# Designing a minibinder for DNA polymerase III subunit psi

The target is bacterial DNA polymerase III subunit psi.

Target sequence: MLTPEIKTNLILKEIGIKRYSLRTNSDQSLQKKLHLYQKGNILALLENPFRDFNDQYKDLLRAIISSTNLDKGKEINKTITYCSNNELVEEIKDFEKLKLIIFFGKNSFEYNLDCPFIKAPSLNNLANDKNLKKNLWLDIKQNLKID

Starting binder sequence: SEEEEEEEREDAEELLRLIREIIRRFRERLEADPEIPPEEIEELYRRLLHQIEGLVRFRDIESEELREWLRRRLEELLFELHEFVRRAIRERRQ

The predicted pose of the binder on its target:
């Protein structure tokens, strides 16, 4: 037996109109934007598009990526929207031949894929703190098994 | 402070050791496989230099004295590396 609310949602779905949730304190997160930058076998997850960073932050990201020797190959920029970790994981799975993923910035993302994943400070914080840079390199070294 | 200077000196020495190790692995790769063609050696060499530059920029050393010390040590290593690569290419073109 269909309730009136369920019946209404089925009708709206058939005509291609989405409907807002009626629950207070919606379980649905606000959509988030994430800017994906791939260079070769490395994927950087950024809170801002790569092209919008100033030269200092662009140069720092390039240095981090080149230090891995995993950056031979194509350069891809993509902006995605997502509501859940599952949606983000599905977007990441579309990228080919990844060997390292680094998320720069504040995040609560729980990530469980076969590819190594590093949570890093924002590029702004990294640029202003040599100890954060050292810690990030140690994380990279450990995840890539560079002795 | 004296403690900060000592820590940065240790960081610079560790960075130099890492670069020496990367160069050593590259040399061993070329010595182990004489079939690598010259054009591929040139590409591997360019990528090695690209990686070394990235490491130096990423692990930025703030002290000017340590940067100059590191620069001199790197010039010596990179000169020896360049000569090794030239020789490796020449031997394969014979």
């Amino acid at each position: 037996m269909l309730t009136p609310e369920i019946k209404t949602n089925l009708i709206l779905k058939e005509i291609g109109i989405k409907r807002y949730s009626l629950r207070t304190n919606s379980d649905q997160s606000l959509q988030k934007k994430l800017h994906l930058y791939q260079k070769g076998n490395i994927l950087a997850l950024l809170e801002n598009p790569f092209r919008d960073f100033n030269d200092q932050y662009k140069d720092l990201l390039r240095a981090i990526i080149s230090s891995t020797n995993l950056d031979k190959g194509k350069e891809i920029n993509k902006t995605i929207t997502y509501c859940s970790n599952n949606e983000l994981v599905e977007e990441i799975k579309d990228f080919e031949k990844l060997k390292l993923i680094i998320f720069f910035g504040k995040n609560s993302f729980e990530y469980n894929l076969d590819c190594p994943f590093i949570k890093a400070p924002s590029l702004n914080n990294l640029a202003n703190d040599k100890n954060l840079k050292k810690n990030l390199w140690l994380d990279i070294k450990q995840n890539l098994k560079i002795d | 402070s004296e403690e900060e200077e000592e820590e940065e000196r240790e960081d610079a020495e560790e960075l130099l050791r890492l670069i020496r190790e990367i160069i050593r692995r590259f040399r061993e790769r070329l010595e182990a496989d004489p079939e690598i063609p010259p054009e591929e050696i040139e590409e591997l060499y360019r990528r090695l230099l690209h990686q070394i530059e990235g490491l130096v920029r990423f692990r930025d050393i703030e002290s000017e004295e340590l940067r100059e010390w590191l620069r001199r040590r790197l010039e010596e290593l990179l000169f020896e590396l360049h000569e090794f690569v030239r020789r490796a290419i020449r031997e394969r073109r014979q």

All structures and outcomes here come from computer prediction, and none was measured experimentally.

## The helical face around target K134 and W137

Q: Binder E7, in helix 1, grazes target N131 and K134. What does the substitution E7->M do?

A: Predicted binding is essentially unchanged, so the starting design remains the template, the best design so far. Methionine only brushes N131, suggesting that this position contributes little.

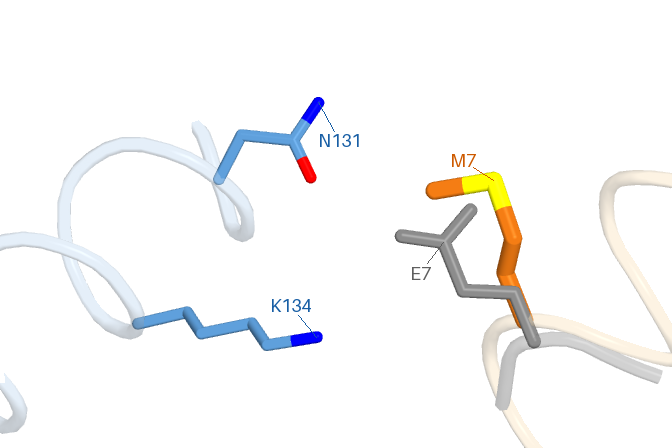
E7->M near target N131 and K134, with the old side chain gray, the new one orange and target residues blue. In every panel, a dashed line is a polar contact in that particular model; only those that persist from model to model count as bonds in the text.

Q: Binder F58, in helix 2, nestles among target A63, I64, K133, L136 and W137. How does F58->V fare?

A: It is predicted to bind far worse and is dropped. Valine reaches only A63 and I64, although binder R57 now leans on A63. Valine is hydrophobic too, but probably too short to fill this pocket.

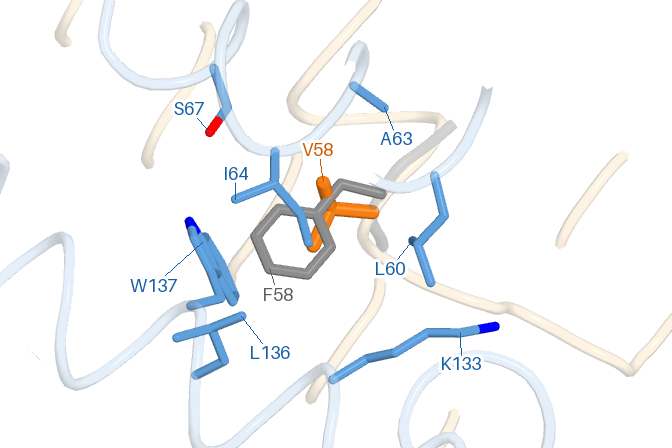
F58->V among target A63, I64, K133, L136 and W137.

## Target loop N69 to K72, and helical K134

Q: In binder helix 2, L44 has no lasting target contact. R47 hydrogen-bonds to target N69, lies against D71 and K72, and forms a salt bridge with D71. What follows from L44->E with R47->Q?

A: Computed binding goes up, and both enter the template. E44 also makes no lasting contact, while Q47 hydrogen-bonds to N69 and D71. A neutral amide may suit a loop bearing both charges, though the two substitutions are not tested separately.

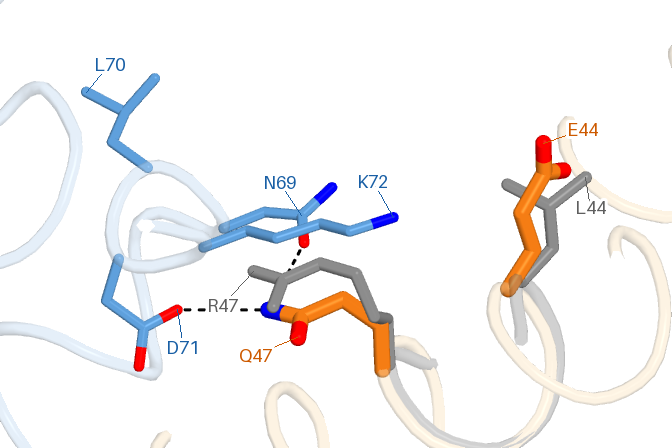
R47->Q and L44->E, shown with target N69, L70, D71 and K72.

Q: Binder D11, in helix 1, forms a salt bridge with target K134, and Q47 bonds to N69 and D71. What about D11->E with Q47->R?

A: The pair is predicted to diminish binding and is discarded. E11 keeps the K134 bridge, but binder E7 loses one to that lysine. R47 bonds to N69, pairs with D71 and touches K72. Arginine beside a lysine may be unfavorable, but either substitution could be responsible.

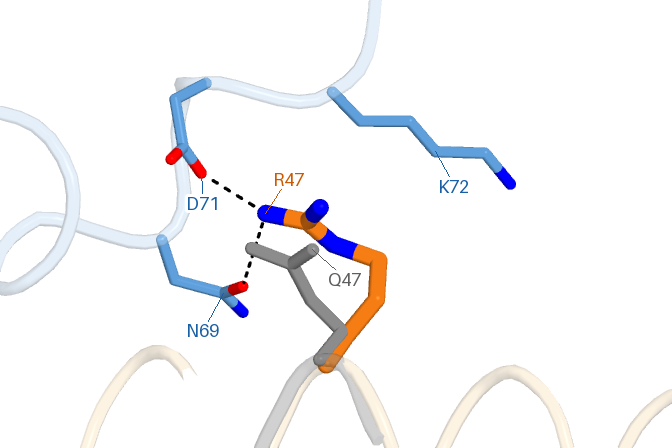
Q47->R beside target N69, D71 and K72.

## Target W137 and its surroundings

Q: Binder L18, in helix 1, touches target W137, while L55, in helix 2, touches S67 and W137. What happens with L18->F and L55->N?

A: This design is predicted to bind better and becomes the template. F18 extends across W137, K141 and I146. N55 stays against S67 and hydrogen-bonds to its backbone and to W137. Broader nonpolar coverage and newly satisfied polar groups could each contribute.

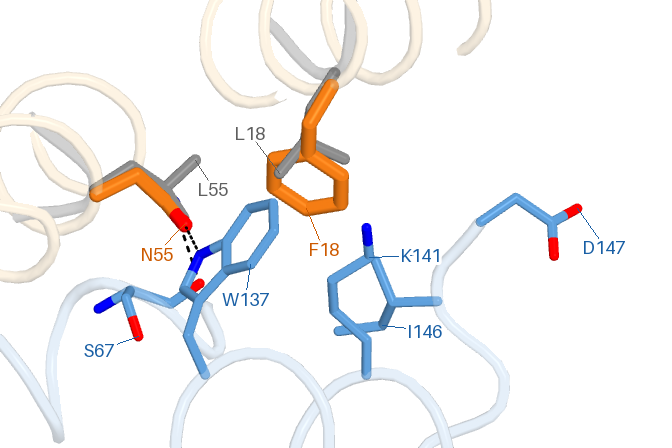
L18->F and L55->N near target S67, W137, K141 and I146.

Q: Binder Q47 bonds to target N69 and D71, and F58 fills its pocket, now touching I140 as well. What comes of Q47->R with F58->Y?

A: Computed binding drops sharply, and the template stands. R47 bonds to the N69 backbone and touches K72 but loses D71. Y58 loses I140, and hydrogen-bonds to the backbones of K133 and W137. Binder E62 gains contact with target K130, while binder E43 loses contact with K72. Burying a hydroxyl may cost more than its bonds repay, though the arginine may share the blame.

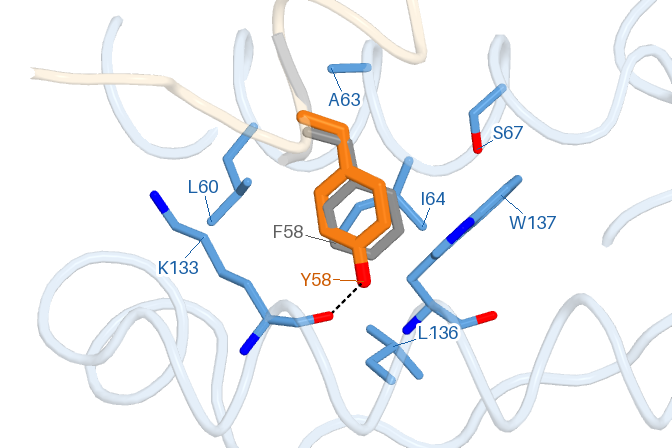
F58->Y among target A63, I64, K133, L136 and W137.

Q: Binder R59, in helix 2, rests against target W137 and the like-charged K134. What is the effect of R59->L?

A: It is predicted to boost binding and joins the template. Leucine keeps both contacts, and binder E14 gains a salt bridge with K134. Removing the positive charge probably relieves repulsion while preserving nonpolar contact.

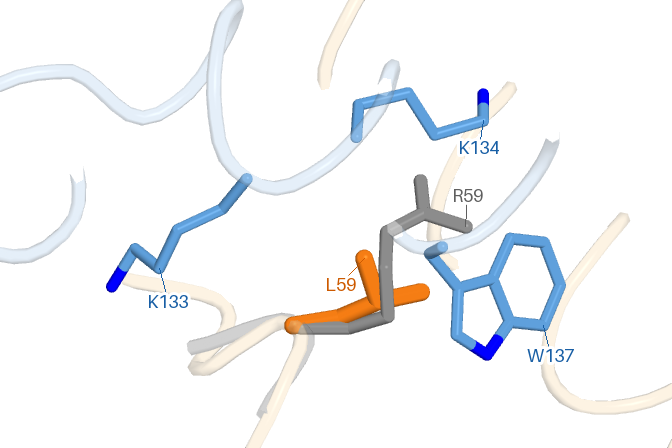
R59->L beside target K133, K134 and W137.

## The target's C-terminus and nearby lysines

Q: Binder E21, in helix 1, grazes target D147, and L59 touches K134 and W137. How do E21->K and L59->W fare together?

A: Computed binding goes down, so neither is kept. K21 meets D147 and bonds to its backbone, and binder D60 gains a backbone hydrogen bond to target K130. However, W59 touches only W137, the E14 bridge to K134 disappears, and binder F58 loses target A63. The bulky indole may unsettle its neighbors, though its effect is not isolated.

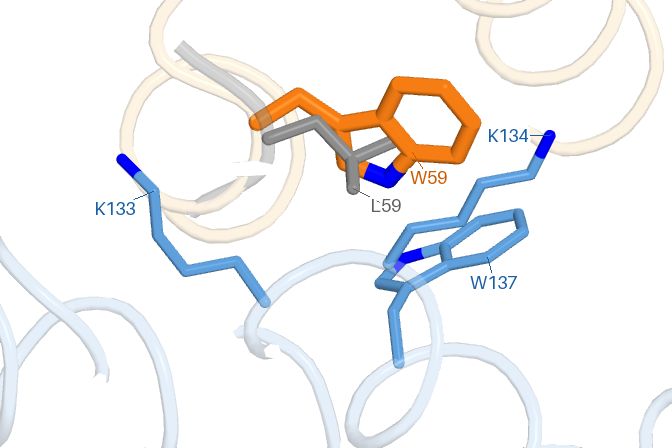
L59->W beside target K133, K134 and W137.

Q: Binder E21 skims target D147, while E43, in helix 2, forms a salt bridge with K72. What about E21->R with E43->M?

A: Predicted binding holds about level, and the template stays. R21 contacts D147 and bonds to its backbone, but sits near the like-charged target K141. M43 touches K72 without a salt bridge. These effects may be small or may cancel.

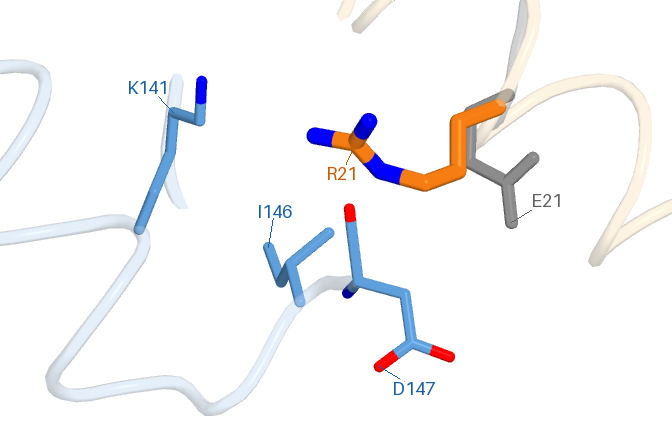
E21->R near target K141, I146 and D147.

Q: Binder D60, in a loop, forms a salt bridge with target K133. What does D60->G do?

A: Computed binding hardly moves, and D60 is retained. Glycine scarcely reaches K133, so the bridge seems dispensable, perhaps because water competes for both charges.

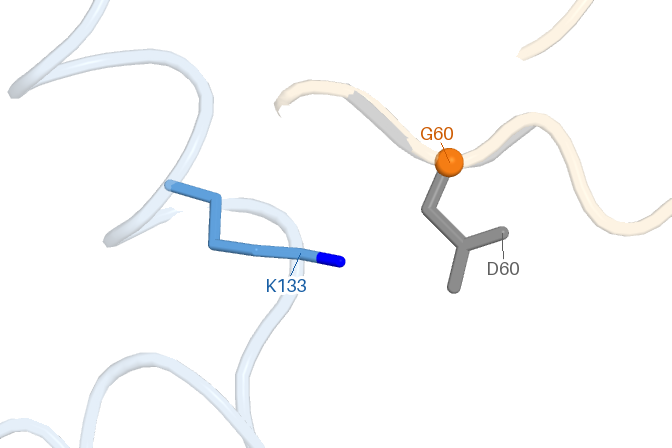
D60->G beside target K133.

## Target A63 to S67 and the surrounding edges

Q: Binder G54, in helix 2, lightly touches target A63, S66 and S67, while L59 meets K134 and W137. What follows from G54->S with L59->A?

A: The design is predicted to bind much worse and is set aside. S54 presses against those same target residues, and binder H50 gains a hydrogen bond to S66, but A59 only brushes target K130. Binder E14 loses its bridge to K134, E43 its close contact with K72, and Q47 its bond to N69. Crowding at 54, lost coverage at 59, or both could explain this.

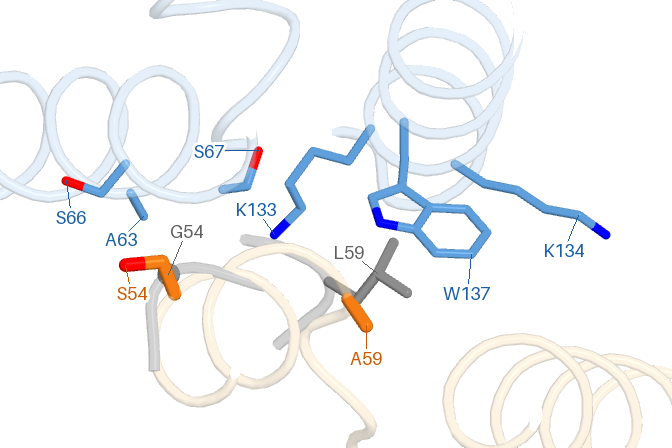
G54->S and L59->A with target A63, S66, S67, K134 and W137.

Q: Binder E21 sits at the margin, just reaching target D147. What happens with E21->L alone?

A: Predicted binding is about the same, leaving the template unchanged. Leucine lies more closely against D147, but a nonpolar group probably gains little from a charged chain end.

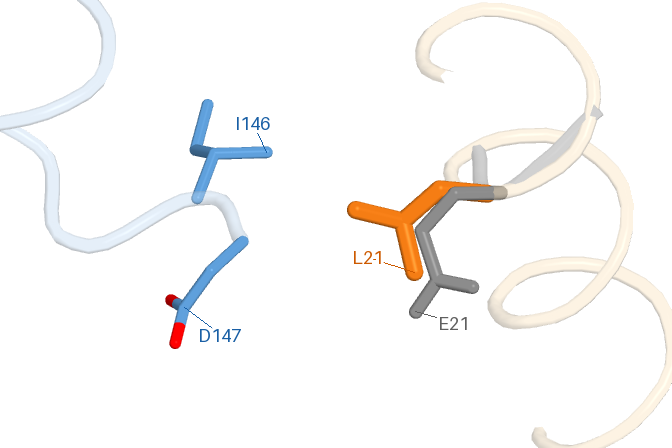
E21->L near target I146 and D147.

Q: Binder E21 grazes target D147, and G54 skims A63, S66 and S67. What about E21->Y with G54->L?

A: Computed binding falls steeply, and both are rejected. Y21 still only grazes D147, while L54 presses against A63 and S66. The salt bridges from binder E14 to target K134 and binder E43 to target K72 vanish. Since position 21 tolerates other changes, the likelier cause is leucine wedging the helices apart.

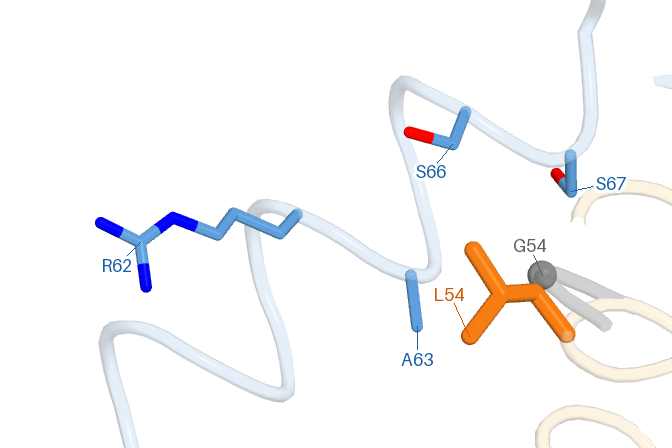
G54->L facing target R62, A63, S66 and S67.

Q: Binder E43 pairs with target K72, and R57, in helix 2, brushes target D59 and A63. How do E43->S and R57->K fare?

A: They leave predicted binding much as it was and are not adopted. S43 hydrogen-bonds to K72, and K57 grazes only A63. The hydrogen bond may replace the salt bridge, or that bridge may matter little.

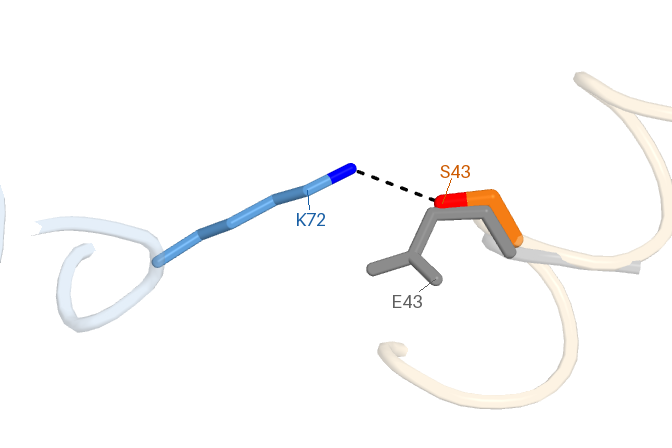
E43->S beside target K72.

Q: Binder Q51, in helix 2, touches target S67 and N69 and bonds to the S67 backbone, while R57 brushes D59 and A63. What comes of Q51->E with R57->T?

A: Computed binding shows no clear change, so the template is kept. E51 retains only N69, and T57 settles against A63. The contacts do not show whether the lost bond is unimportant or compensated.

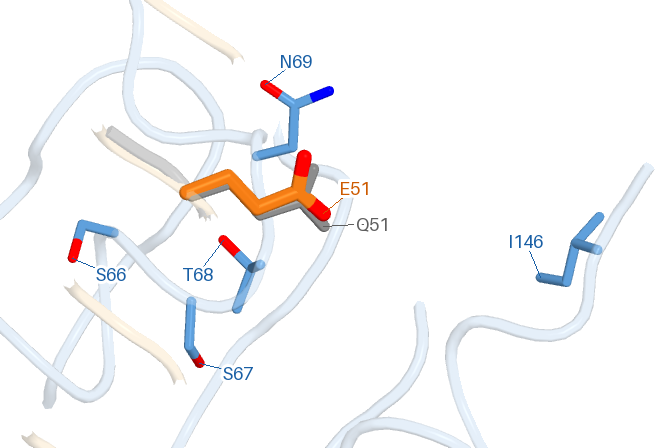
Q51->E near target S66, S67, T68 and N69.

## What the target asks of a binder

The best design carries L18->F, L44->E, R47->Q, L55->N and R59->L. It is predicted to bind far better than the start, with a confidently modelled interface.

Final binder sequence: SEEEEEEEREDAEELLRFIREIIRRFRERLEADPEIPPEEIEEEYRQLLHQIEGNVRFLDIESEELREWLRRRLEELLFELHEFVRRAIRERRQ

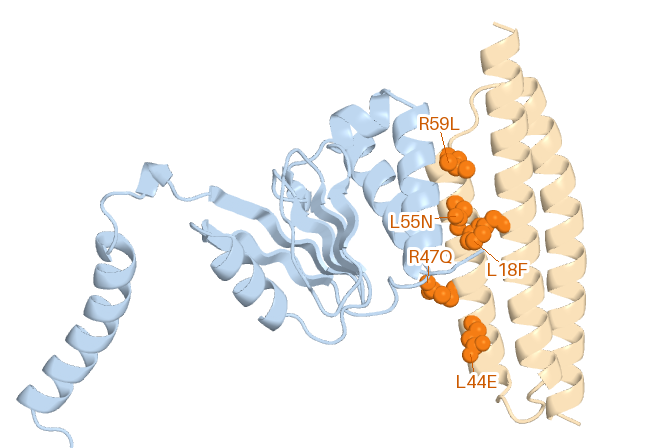
The final complex, with the target pale blue, the binder pale orange and side chains that differ from the start as orange spheres.

The predictions favor a nonpolar core around target W137. Binder position 58 wants phenylalanine, filling the pocket of target A63, I64, K133, L136, W137 and I140. Position 59 suits a medium-sized, uncharged side chain such as leucine against target K134 and W137. Phenylalanine at 18 and asparagine at 55 are favored as a pair, covering W137 and bonding to it and to target S67.

Around this core, the favored design uses glutamine at 47 for target N69 and D71, H50 for target S66 and D71, and acidic D11 and E14 for target K134. Binder positions 7, 21, 43, 51, 57 and 60 appear more tolerant.

The predictions argue against shrinking binder F58 or placing a positive charge at 59. Less certainly, because these changes come in pairs, they also disfavor tyrosine at 58, tryptophan or alanine at 59, arginine at 47, and anything larger than glycine at 54.